The binder, an antibody Fv, covers a patch of helix, strand and loop on a bacterial Ada DNA repair metal-binding domain-containing protein. This surface mixes small alanines and aromatic rings with charged side chains. All structures and effects on binding described here are computed, not measured, and may be mistaken.

Target: MEWQQSDAARWQAIVARDRGADGAFWYGVVTTGIYCRPHCPSRPRRENVRFFATPEAAQAAGMRPCRRCRPEREHDPCLTPA

Starting antibody: VH: EVQLQESGPSLVKPSQTLSLTCSVTGDSITDISLSWIRKFPGNKLEYMGYISYDGSVKYHPSLKSRISITRDTSKNQYYLQLNSVTTEDTATYYCASGIRFVWGAGTTVTVSS VL: DIVLTQSPATLSVTPGDSVSLSCRASQSVYDNLHWYQQKSHESPRLLIKYASERMSGIPSRFSGSGSGTDFTLSINSVETEDFGMYFCQQGWEYPTTFGGGTKLEIK

The predicted pose of the binder on its target:
């Protein structure tokens, strides 16, 4: 709920690697051009993070899907809790 | 730097298929995704769809029954096909790379009898 | 789909004037809003990405501000090479959408 209403809440979900945010948003890292699920193991810097409502929006912006969390797929291959 | 150039016929008859090519040149042109955008008379822009670096595609829902975006990575060329065109498909067509923030110069296509 | 409304449709100015171009979104796009310039017979050129991030090589007289639904592109002291079309684009949700444009023309 909070992650759907502000970027600050989305960032907190990324810091916490909150699996409950999966499917609510995606984030892109502008320095790498890679987009991820909120709970991805990566540790981006906030200033490089941008948010997207859908994987398709991130891909339309030219972002590539992360190989670790496979945000383009329906199933999350990263099954182990952080 | 990356450069994009659209090419194809400037006139297409109604009910036919519009076919365009986007040629990509420059250094560091591996692993790009490519979008097609069109600008109608009156300056309205419409995002048509993209082909991702892995060849997967996503189309605008209003076009999904008529559009095809493909590529030939050995030639660094990307293709747009739009089937069953009408005069309402008259527009300037652009290819663009989102991550490179580069657009082609565009090619104007008129659909008329 | 998210609708972007640009105003004014045409802005007639003298070189040296300072201007503001508006883009309003039908729903929040947060900061995922971009500004392009297109001059006659040229490719669209990205000026500002993510509301306020000026692209490398873009003169400092261009600046972007806003978030949510209301965005502004400002040009301080318009120069003759600045005349042309300006479009906003949202990248928050698919399909990505564009505004109707503002034509900046010489008075």
């Amino acid at each position: 709920m909070e992650w759907q209403q502000s970027d600050a809440a989305r960032w907190q979900a990324i810091v916490a690697r909150d699996r409950g945010a999966d499917g609510a948003f995606w984030y892109g890292v502008v320095t790498t051009g890679i987009y991820c699920r909120p709970h991805c193991p990566s540790r981006p810097r906030r200033e490089n993070v941008r948010f997207f409502a859908t994987p398709e929006a991130a891909q339309a912006a030219g972002m590539r899907p992360c190989r670790r969390c496979r945000p383009e797929r329906e199933h999350d291959p990263c099954l182990t809790p952080a | 730097e990356v450069q994009l150039q659209e090419s194809g016929p400037s006139l297409v008859k109604p009910s036919q298929t519009l076919s365009l090519t986007c040629s990509v040149t420059g250094d560091s042109i591996t692993d790009i995704s490519l979008s097609w955008i069109r600008k109608f008379p009156g300056n309205k822009l419409e995002y048509m769809g993209y082909i991702s670096y892995d060849g997967s595609v996503k189309y605008h829902p209003s076009l999904k029954s008529r559009i095809s975006i493909t590529r030939d990575t050995s030639k660094n060329q990307y293709y747009l096909q739009l089937n069953s065109v009408t005069t309402e498909d008259t527009a300037t067509y652009y290819c663009a790379s989102g991550i490179r923030f580069v657009w082609g110069a565009g090619t104007t296509v008129t659909v008329s009898s | 789909d998210i609708v972007l409304t640009q105003s004014p449709a045409t802005l007639s100015v003298t070189p040296g004037d300072s201007v503001s171009l508006s883009c309003r979104a039908s729903q929040s796009v947060y900061d995922n809003l971009h500004w392009y310039q297109q001059k006659s017979h040229e490719s669209p050129r990205l000026l500002i990405k993510y509301a306020s991030e000026r692209m490398s090589g873009i003169p400092s007289r261009f600046s972007g501000s806003g978030s949510g639904t209301d965005f502004t592109l400002s040009i301080n002291s318009v120069e003759t090479e600045d005349f042309g079309m300006y479009f906003c684009q949202q990248g928050w949700e698919y399909p990505t959408t564009f505004g109707g444009g503002t034509k900046l023309e010489i008075k």

Numbering runs sequentially along each chain, without an antibody numbering scheme. Antibody residues are marked heavy-chain or light-chain, and the residues they contact are the target's. Each mutant is compared with the parent sequence, the best design up to that point.

## Mutant 1

What does heavy-chain Y50V/S56G/G98S with light-chain Y30R do?

Prediction: Computed affinity falls sharply. In the parent sequence, heavy-chain Y50 lies against E56, Q59 and A60 and hydrogen-bonds to Q59, which valine cannot do. Light-chain Y30 bonds to R10, where arginine might be repelled. No reliable bound structure emerges to test either idea.

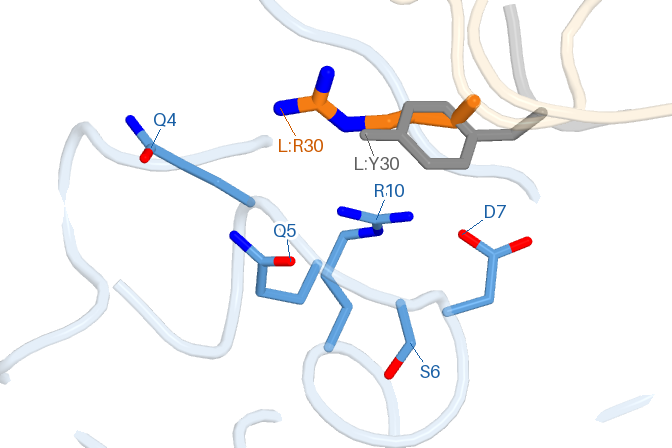
Light-chain Y30R near target Q4, D7 and R10, with the old side chain gray, the new one orange and target residues blue. Throughout, dashed lines are the polar contacts of just the one model drawn; a bond that most other predictions lack is treated as absent in the text.

## Mutant 2

How does heavy-chain S33I/Y50L with light-chain N32T/E53D fare?

Prediction: It underperforms badly in silico. Its placement is uncertain, but leucine lacks the hydroxyl of heavy-chain Y50. Shorter side chains may also miss two light-chain contacts: the hydrogen bond from N32 to the F51 backbone and the salt bridge from E53 to R50.

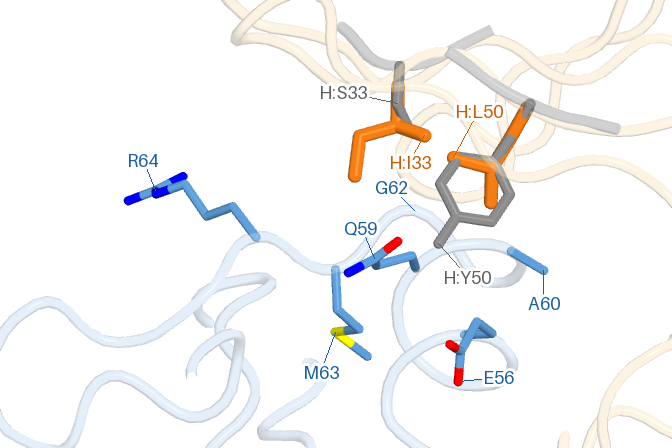
Heavy-chain S33I/Y50L beside target E56, Q59, A60 and G62.

## Mutant 3

What follows from heavy-chain D31E/Y53F with light-chain Y30W/Y50F?

Prediction: The computed effect is positive, and this becomes the parent sequence. Heavy-chain E31 keeps the R64 salt bridge, F53 still covers R64 and P65, and S52 gains a hydrogen bond to Q59. Light-chain F50 stays against R50, while W30 rests on Q4, Q5 and R10 without the tyrosine's hydrogen bonds. These sites seem to tolerate the loss of hydroxyls, though no single mutation can be credited.

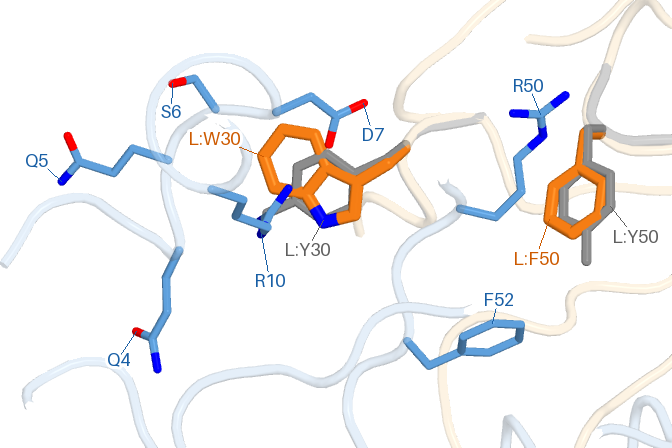
Light-chain Y30W/Y50F with target Q4, Q5, R10 and R50.

## Mutant 4

What happens with heavy-chain S52K/I99L and light-chain Y94D?

Prediction: The mutations are expected to hurt greatly. Light-chain Y94 covers E56, A57 and A60; aspartate removes that ring and could repel E56. The heavy-chain contacts of S52 with Q59 and I99 with G62 are also at risk, but the new complex is too uncertain to read.

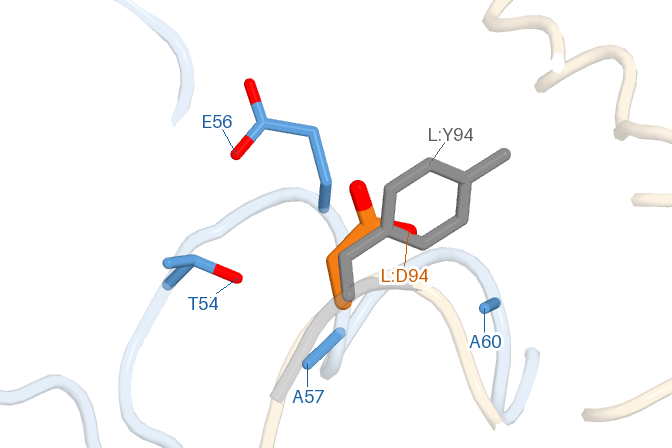
Light-chain Y94D, overlaid on the parent's pose, near target E56, A57 and A60.

## Mutant 5

Where does heavy-chain Y50S with light-chain D31L/G91F/Y94T lead?

Prediction: The mutant is far inferior by the score. Heavy-chain S50 only grazes E56, and light-chain T94 trades its helix packing for a hydrogen bond to T54. Light-chain L31 now meets R50, and F91 reaches F52 and A61. These gains apparently cannot replace two tyrosines on the target's helix.

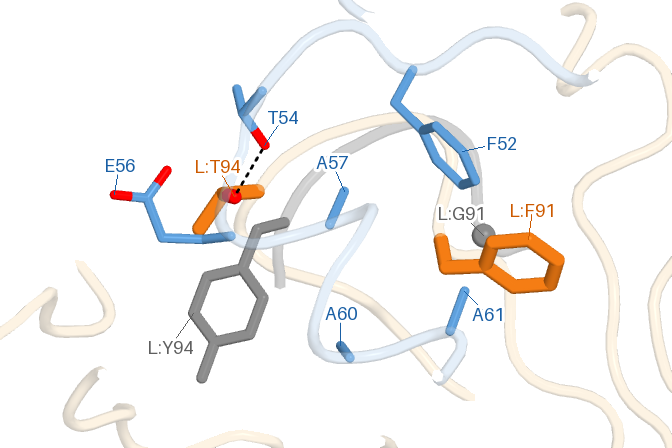
Light-chain G91F/Y94T among target F52, T54, E56, A60 and A61.

## Mutant 6

What is the effect of heavy-chain S52Y with light-chain F50Y?

Prediction: Modelled affinity falls. Heavy-chain Y52 gives up the Q59 hydrogen bond but lies against Q59, M63 and P65 and bonds to the M63 backbone. Light-chain position 50 stays on R50. Heavy-chain Y47 leaves A60, yet with so much gained, the contacts do not clearly explain the decline.

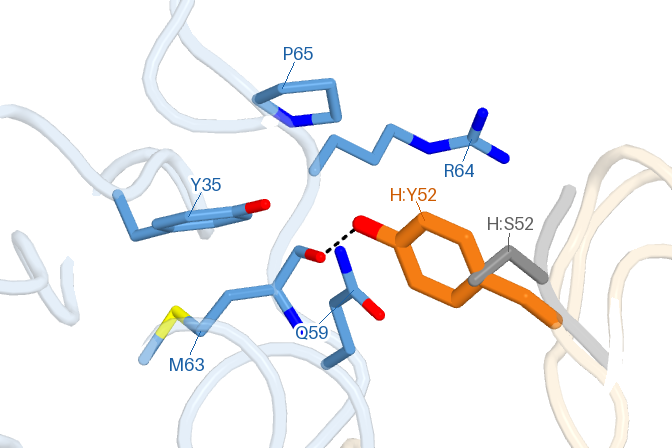
Heavy-chain S52Y next to target Q59, M63 and P65.

## Mutant 7

How does heavy-chain S35D/G98K compare?

Prediction: The computed effect is strongly negative. Before and after, these positions only brush the A60 and A61 region, and heavy-chain Y47 again loses A60. Alanines offer no partner for a charge, so the cost may come from stripping water off the new side chains.

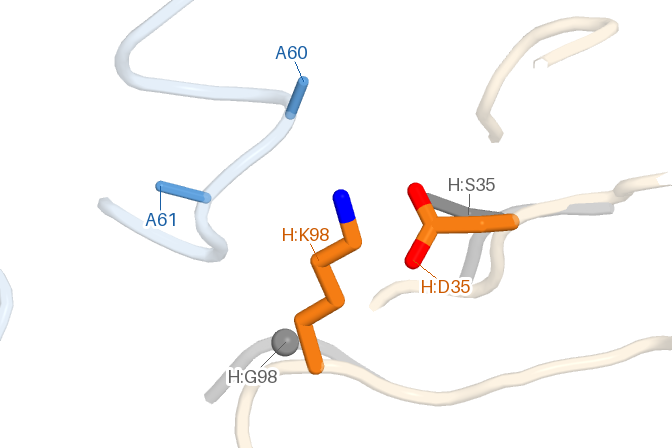
Heavy-chain S35D/G98K facing target A60 and A61.

## Mutant 8

What comes of heavy-chain E31D/F53Q with light-chain N32M/W92G?

Prediction: It heavily underperforms the parent sequence in silico, with no dependable binding geometry. Glycine removes the light-chain W92 ring from F51, F52 and A53, and methionine cannot reproduce the N32 hydrogen bond. Heavy-chain Q53 also removes the ring over R64 and P65. Any of these could contribute.

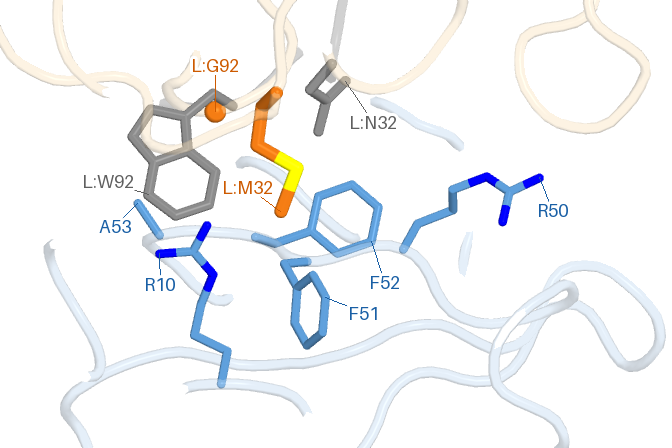
Light-chain N32M/W92G by target F51, F52 and A53.

## Mutant 9

What does light-chain F50Y/W92Y do?

Prediction: Expected affinity rises, and both mutations are carried forward. Light-chain Y92 keeps the packing on F51, F52 and A53 and the backbone hydrogen bond to A53, while adding a hydrogen bond to R10. Light-chain Y50 now touches V30 as well as R50. A ring with a polar tip plausibly suits position 92, where a nonpolar patch borders an arginine, though the two mutations are not separated.

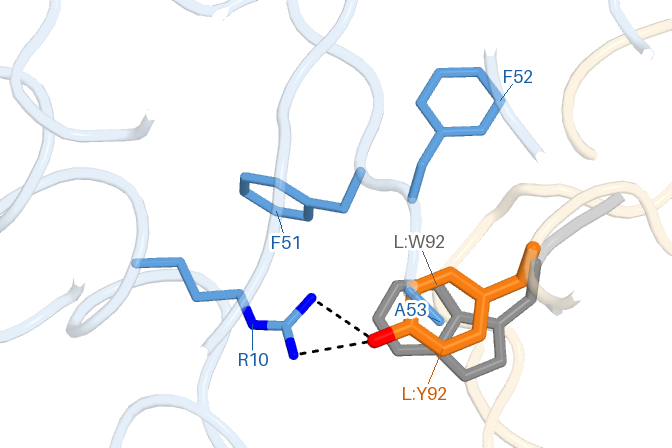
Light-chain W92Y with target R10, F51, F52 and A53.

## Mutant 10

How does light-chain N32L/G91D perform?

Prediction: It is much inferior by the score, and its docking is unresolved. Leucine lacks the amide that bonds light-chain N32 to the F51 backbone. Aspartate may put an unpaired charge near F52 and A57, which glycine only skims.

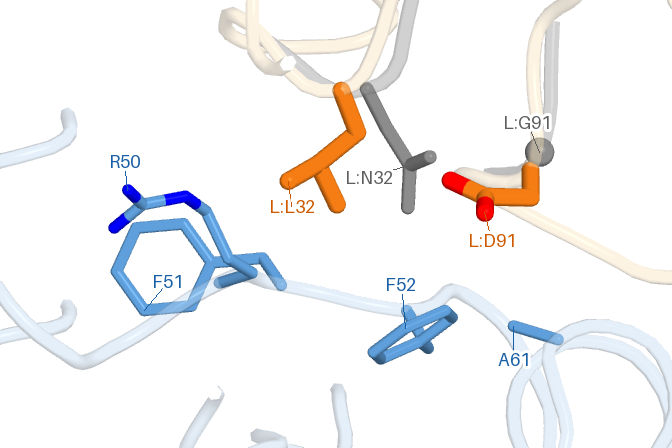
Light-chain N32L/G91D, overlaid on the parent's pose, near target F51 and F52.

## Mutant 11

What follows from light-chain D31Y/Y50W/Y92W/Y94N?

Prediction: Computed affinity drops steeply. On the light chain, W92 keeps its packing but loses the R10 hydrogen bond, W50 exchanges V30 for F52, and Y31 hardly reaches the target. Light-chain N94 retains only E56. Since tryptophan at 92 serves in earlier parents, uncovering A57 and A60 is a likelier cause of so large a loss.

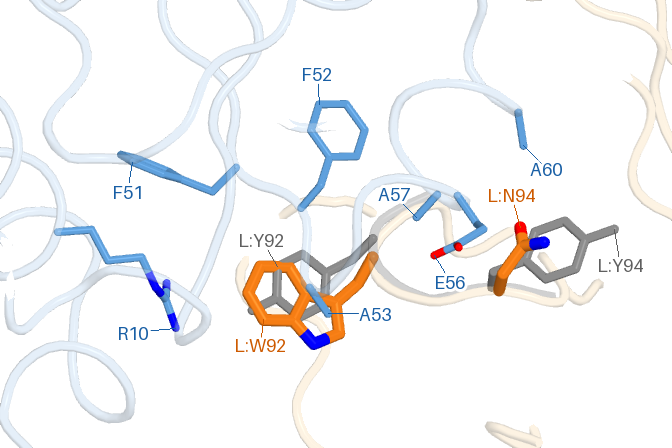
Light-chain Y92W/Y94N beside target R10, F52, E56, A57 and A60.

## Mutant 12

What happens with heavy-chain Y50W/F53T and light-chain E53L/Y92M?

Prediction: These are expected to hurt severely, and no trustworthy complex results. Leucine cannot form the R50 salt bridge, methionine lacks the hydroxyl for R10, and threonine offers less surface to R64 and P65. Tryptophan may also fit poorly against Q59 and A60.

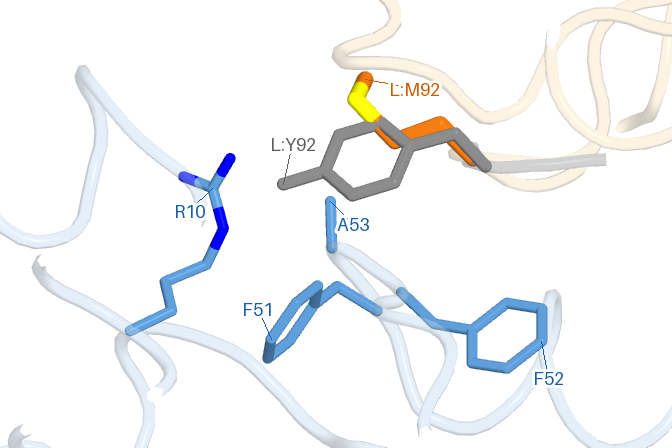
Light-chain Y92M near target R10, F51, F52 and A53.

## Mutant 13

Where does heavy-chain G98A with light-chain W30S/E93D lead?

Prediction: It outperforms in silico and becomes the parent sequence. Heavy-chain A98 now rests on A61, its methyl plausibly filling a small nonpolar gap, although I99 loses its backbone bond there. Light-chain S30 keeps a hydrogen bond to D7 while shedding the tryptophan's contacts with Q4, Q5, R10 and F51, so that bulk seems dispensable. Light-chain D93 stays against A53.

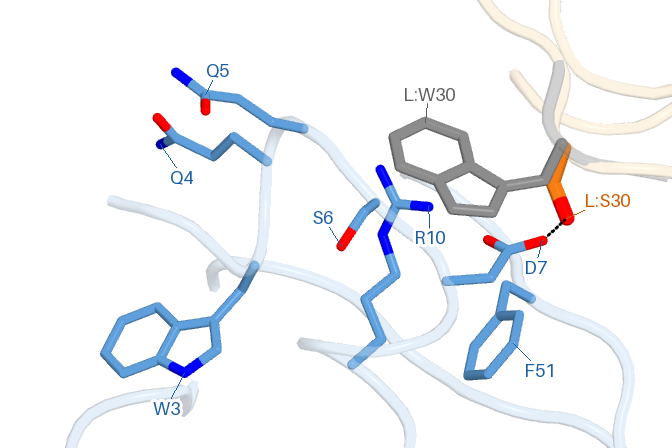
Light-chain W30S with target Q4, Q5, D7, R10 and F51.

## Mutant 14

What is the effect of heavy-chain T30Y with light-chain S30N/Y92I/D93Q?

Prediction: The modelled effect is very negative. Light-chain N30 bonds to both D7 and R10, but I92 loses the R10 bond and the packing on A53, from which Q93 also loosens. Heavy-chain Y30 finds no lasting partner, and E31 loses its R64 salt bridge. The losses probably outweigh the gains.

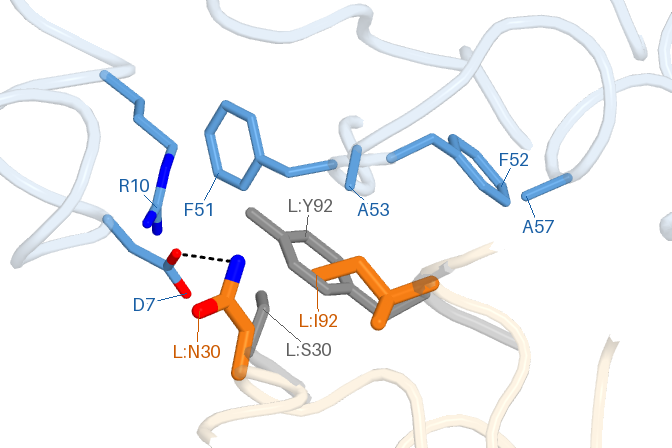
Light-chain S30N/Y92I around target D7, R10, F51 and A53.

## Mutant 15

How does light-chain D31E/Y50K/Y92K/D93E fare?

Prediction: Expected affinity falls a long way. The lysines replace rings that contact R50 and R10, so lost packing and charge repulsion are both plausible. The bound arrangement is too doubtful to tell them apart.

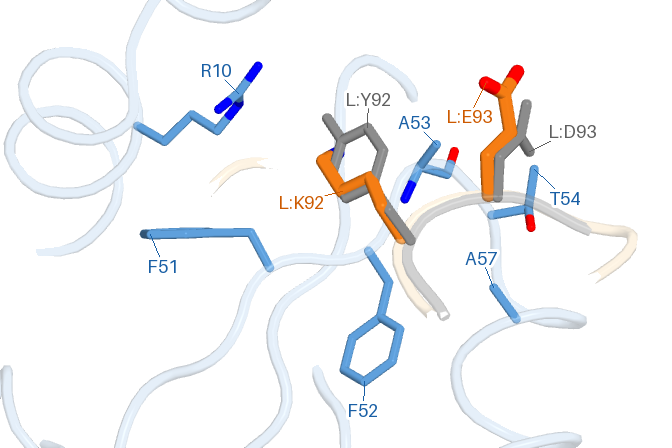
Light-chain Y92K/D93E, overlaid on the parent's pose, near target R10, F52 and A53.

## Mutant 16

What comes of heavy-chain Y50I/F53V/K58F?

Prediction: It is inferior to the parent sequence by the score. Heavy-chain I50 keeps A60 but loses Q59, and V53 keeps R64 but loses P65. Heavy-chain F58 lies against E56 and Q59 without the lysine's salt bridge to E56. Nonpolar contact alone seems an incomplete substitute on this partly polar helix.

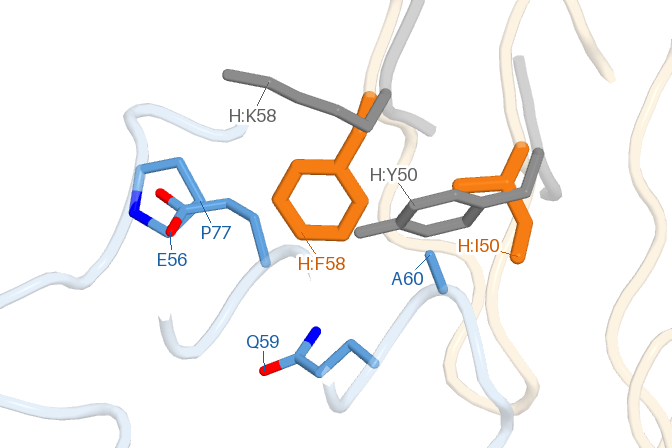
Heavy-chain Y50I/K58F against target E56, Q59 and A60.

## Mutant 17

What does heavy-chain E31L with light-chain Y50E/G91V do?

Prediction: The mutant underperforms in silico. Heavy-chain L31 keeps a backbone hydrogen bond to R64 but forfeits the salt bridge. Light-chain E50 gains a bridge to R50 and loses V30, while V91 adds little contact. The new bridge may be worth less because light-chain E53 already pairs with R50.

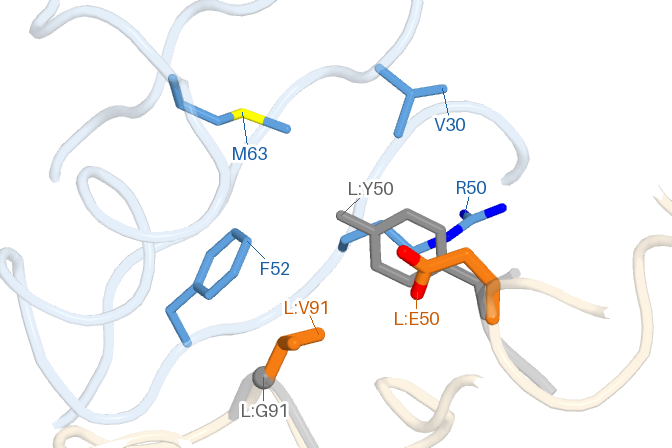
Light-chain Y50E/G91V near target V30, R50 and F52.

## Mutant 18

How does heavy-chain S35D/Y50F/K58Y with light-chain S30T compare?

Prediction: The set is expected to hurt substantially. Heavy-chain F50 keeps its packing but loses the Q59 hydrogen bond, which Y58 takes up at the cost of the E56 salt bridge. Heavy-chain D35 again sits near A60. Light-chain T30 touches D7 and F51 without bonding, and Y92 loses its bond to R10. The polar losses probably add up.

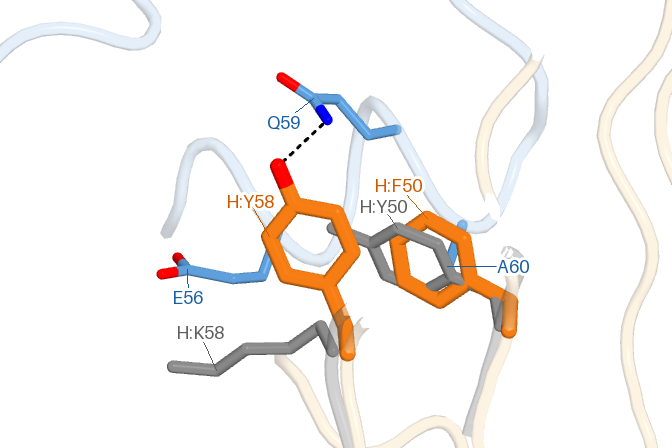
Heavy-chain Y50F/K58Y beside target E56, Q59 and A60.

## What this target wants

Mutant 13 is the best design overall. It carries heavy-chain D31E/Y53F/G98A and light-chain Y30S/W92Y/E93D, has a confidently modelled interface, and is predicted to be far superior to the start.

Final sequence: VH: EVQLQESGPSLVKPSQTLSLTCSVTGDSITEISLSWIRKFPGNKLEYMGYISFDGSVKYHPSLKSRISITRDTSKNQYYLQLNSVTTEDTATYYCASAIRFVWGAGTTVTVSS VL: DIVLTQSPATLSVTPGDSVSLSCRASQSVSDNLHWYQQKSHESPRLLIKYASERMSGIPSRFSGSGSGTDFTLSINSVETEDFGMYFCQQGYDYPTTFGGGTKLEIK

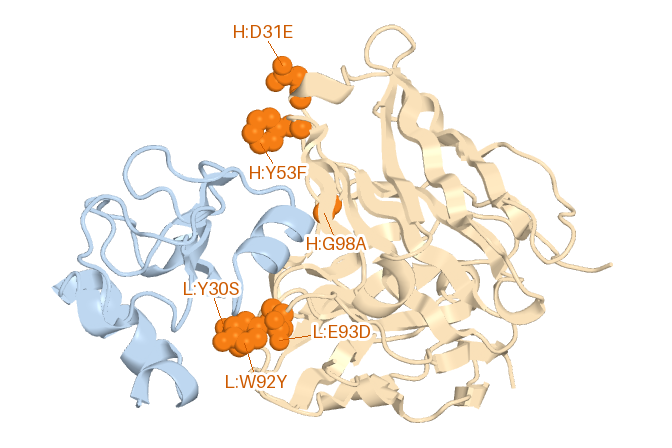
The whole final complex, with the target pale blue, the binder pale orange and side chains that differ from the start as orange spheres.

The predictions favor aromatic rings at the core of the interface: heavy-chain Y50 on Q59 and A60, light-chain Y94 on E56, A57 and A60, and light-chain Y92 on F51 to A53, with a hydrogen bond to R10. Heavy-chain F53 and light-chain Y50 add flat surfaces against R64 and R50.

Around these, they favor complementary charges: heavy-chain E31 for R64, heavy-chain K58 for E56 and light-chain E53 for R50. Light-chain N32 supplies an amide for the F51 backbone, and a small hydrogen-bonding serine suffices at light-chain 30. The tight spots appear to prefer alanine at heavy-chain 98 and glycine at light-chain 91.

The predictions disfavor removing the core rings, placing charges beside A60 and A61, and putting lysines near the target's arginines. Because every mutant combines mutations, these preferences are inferred from patterns rather than shown one residue at a time.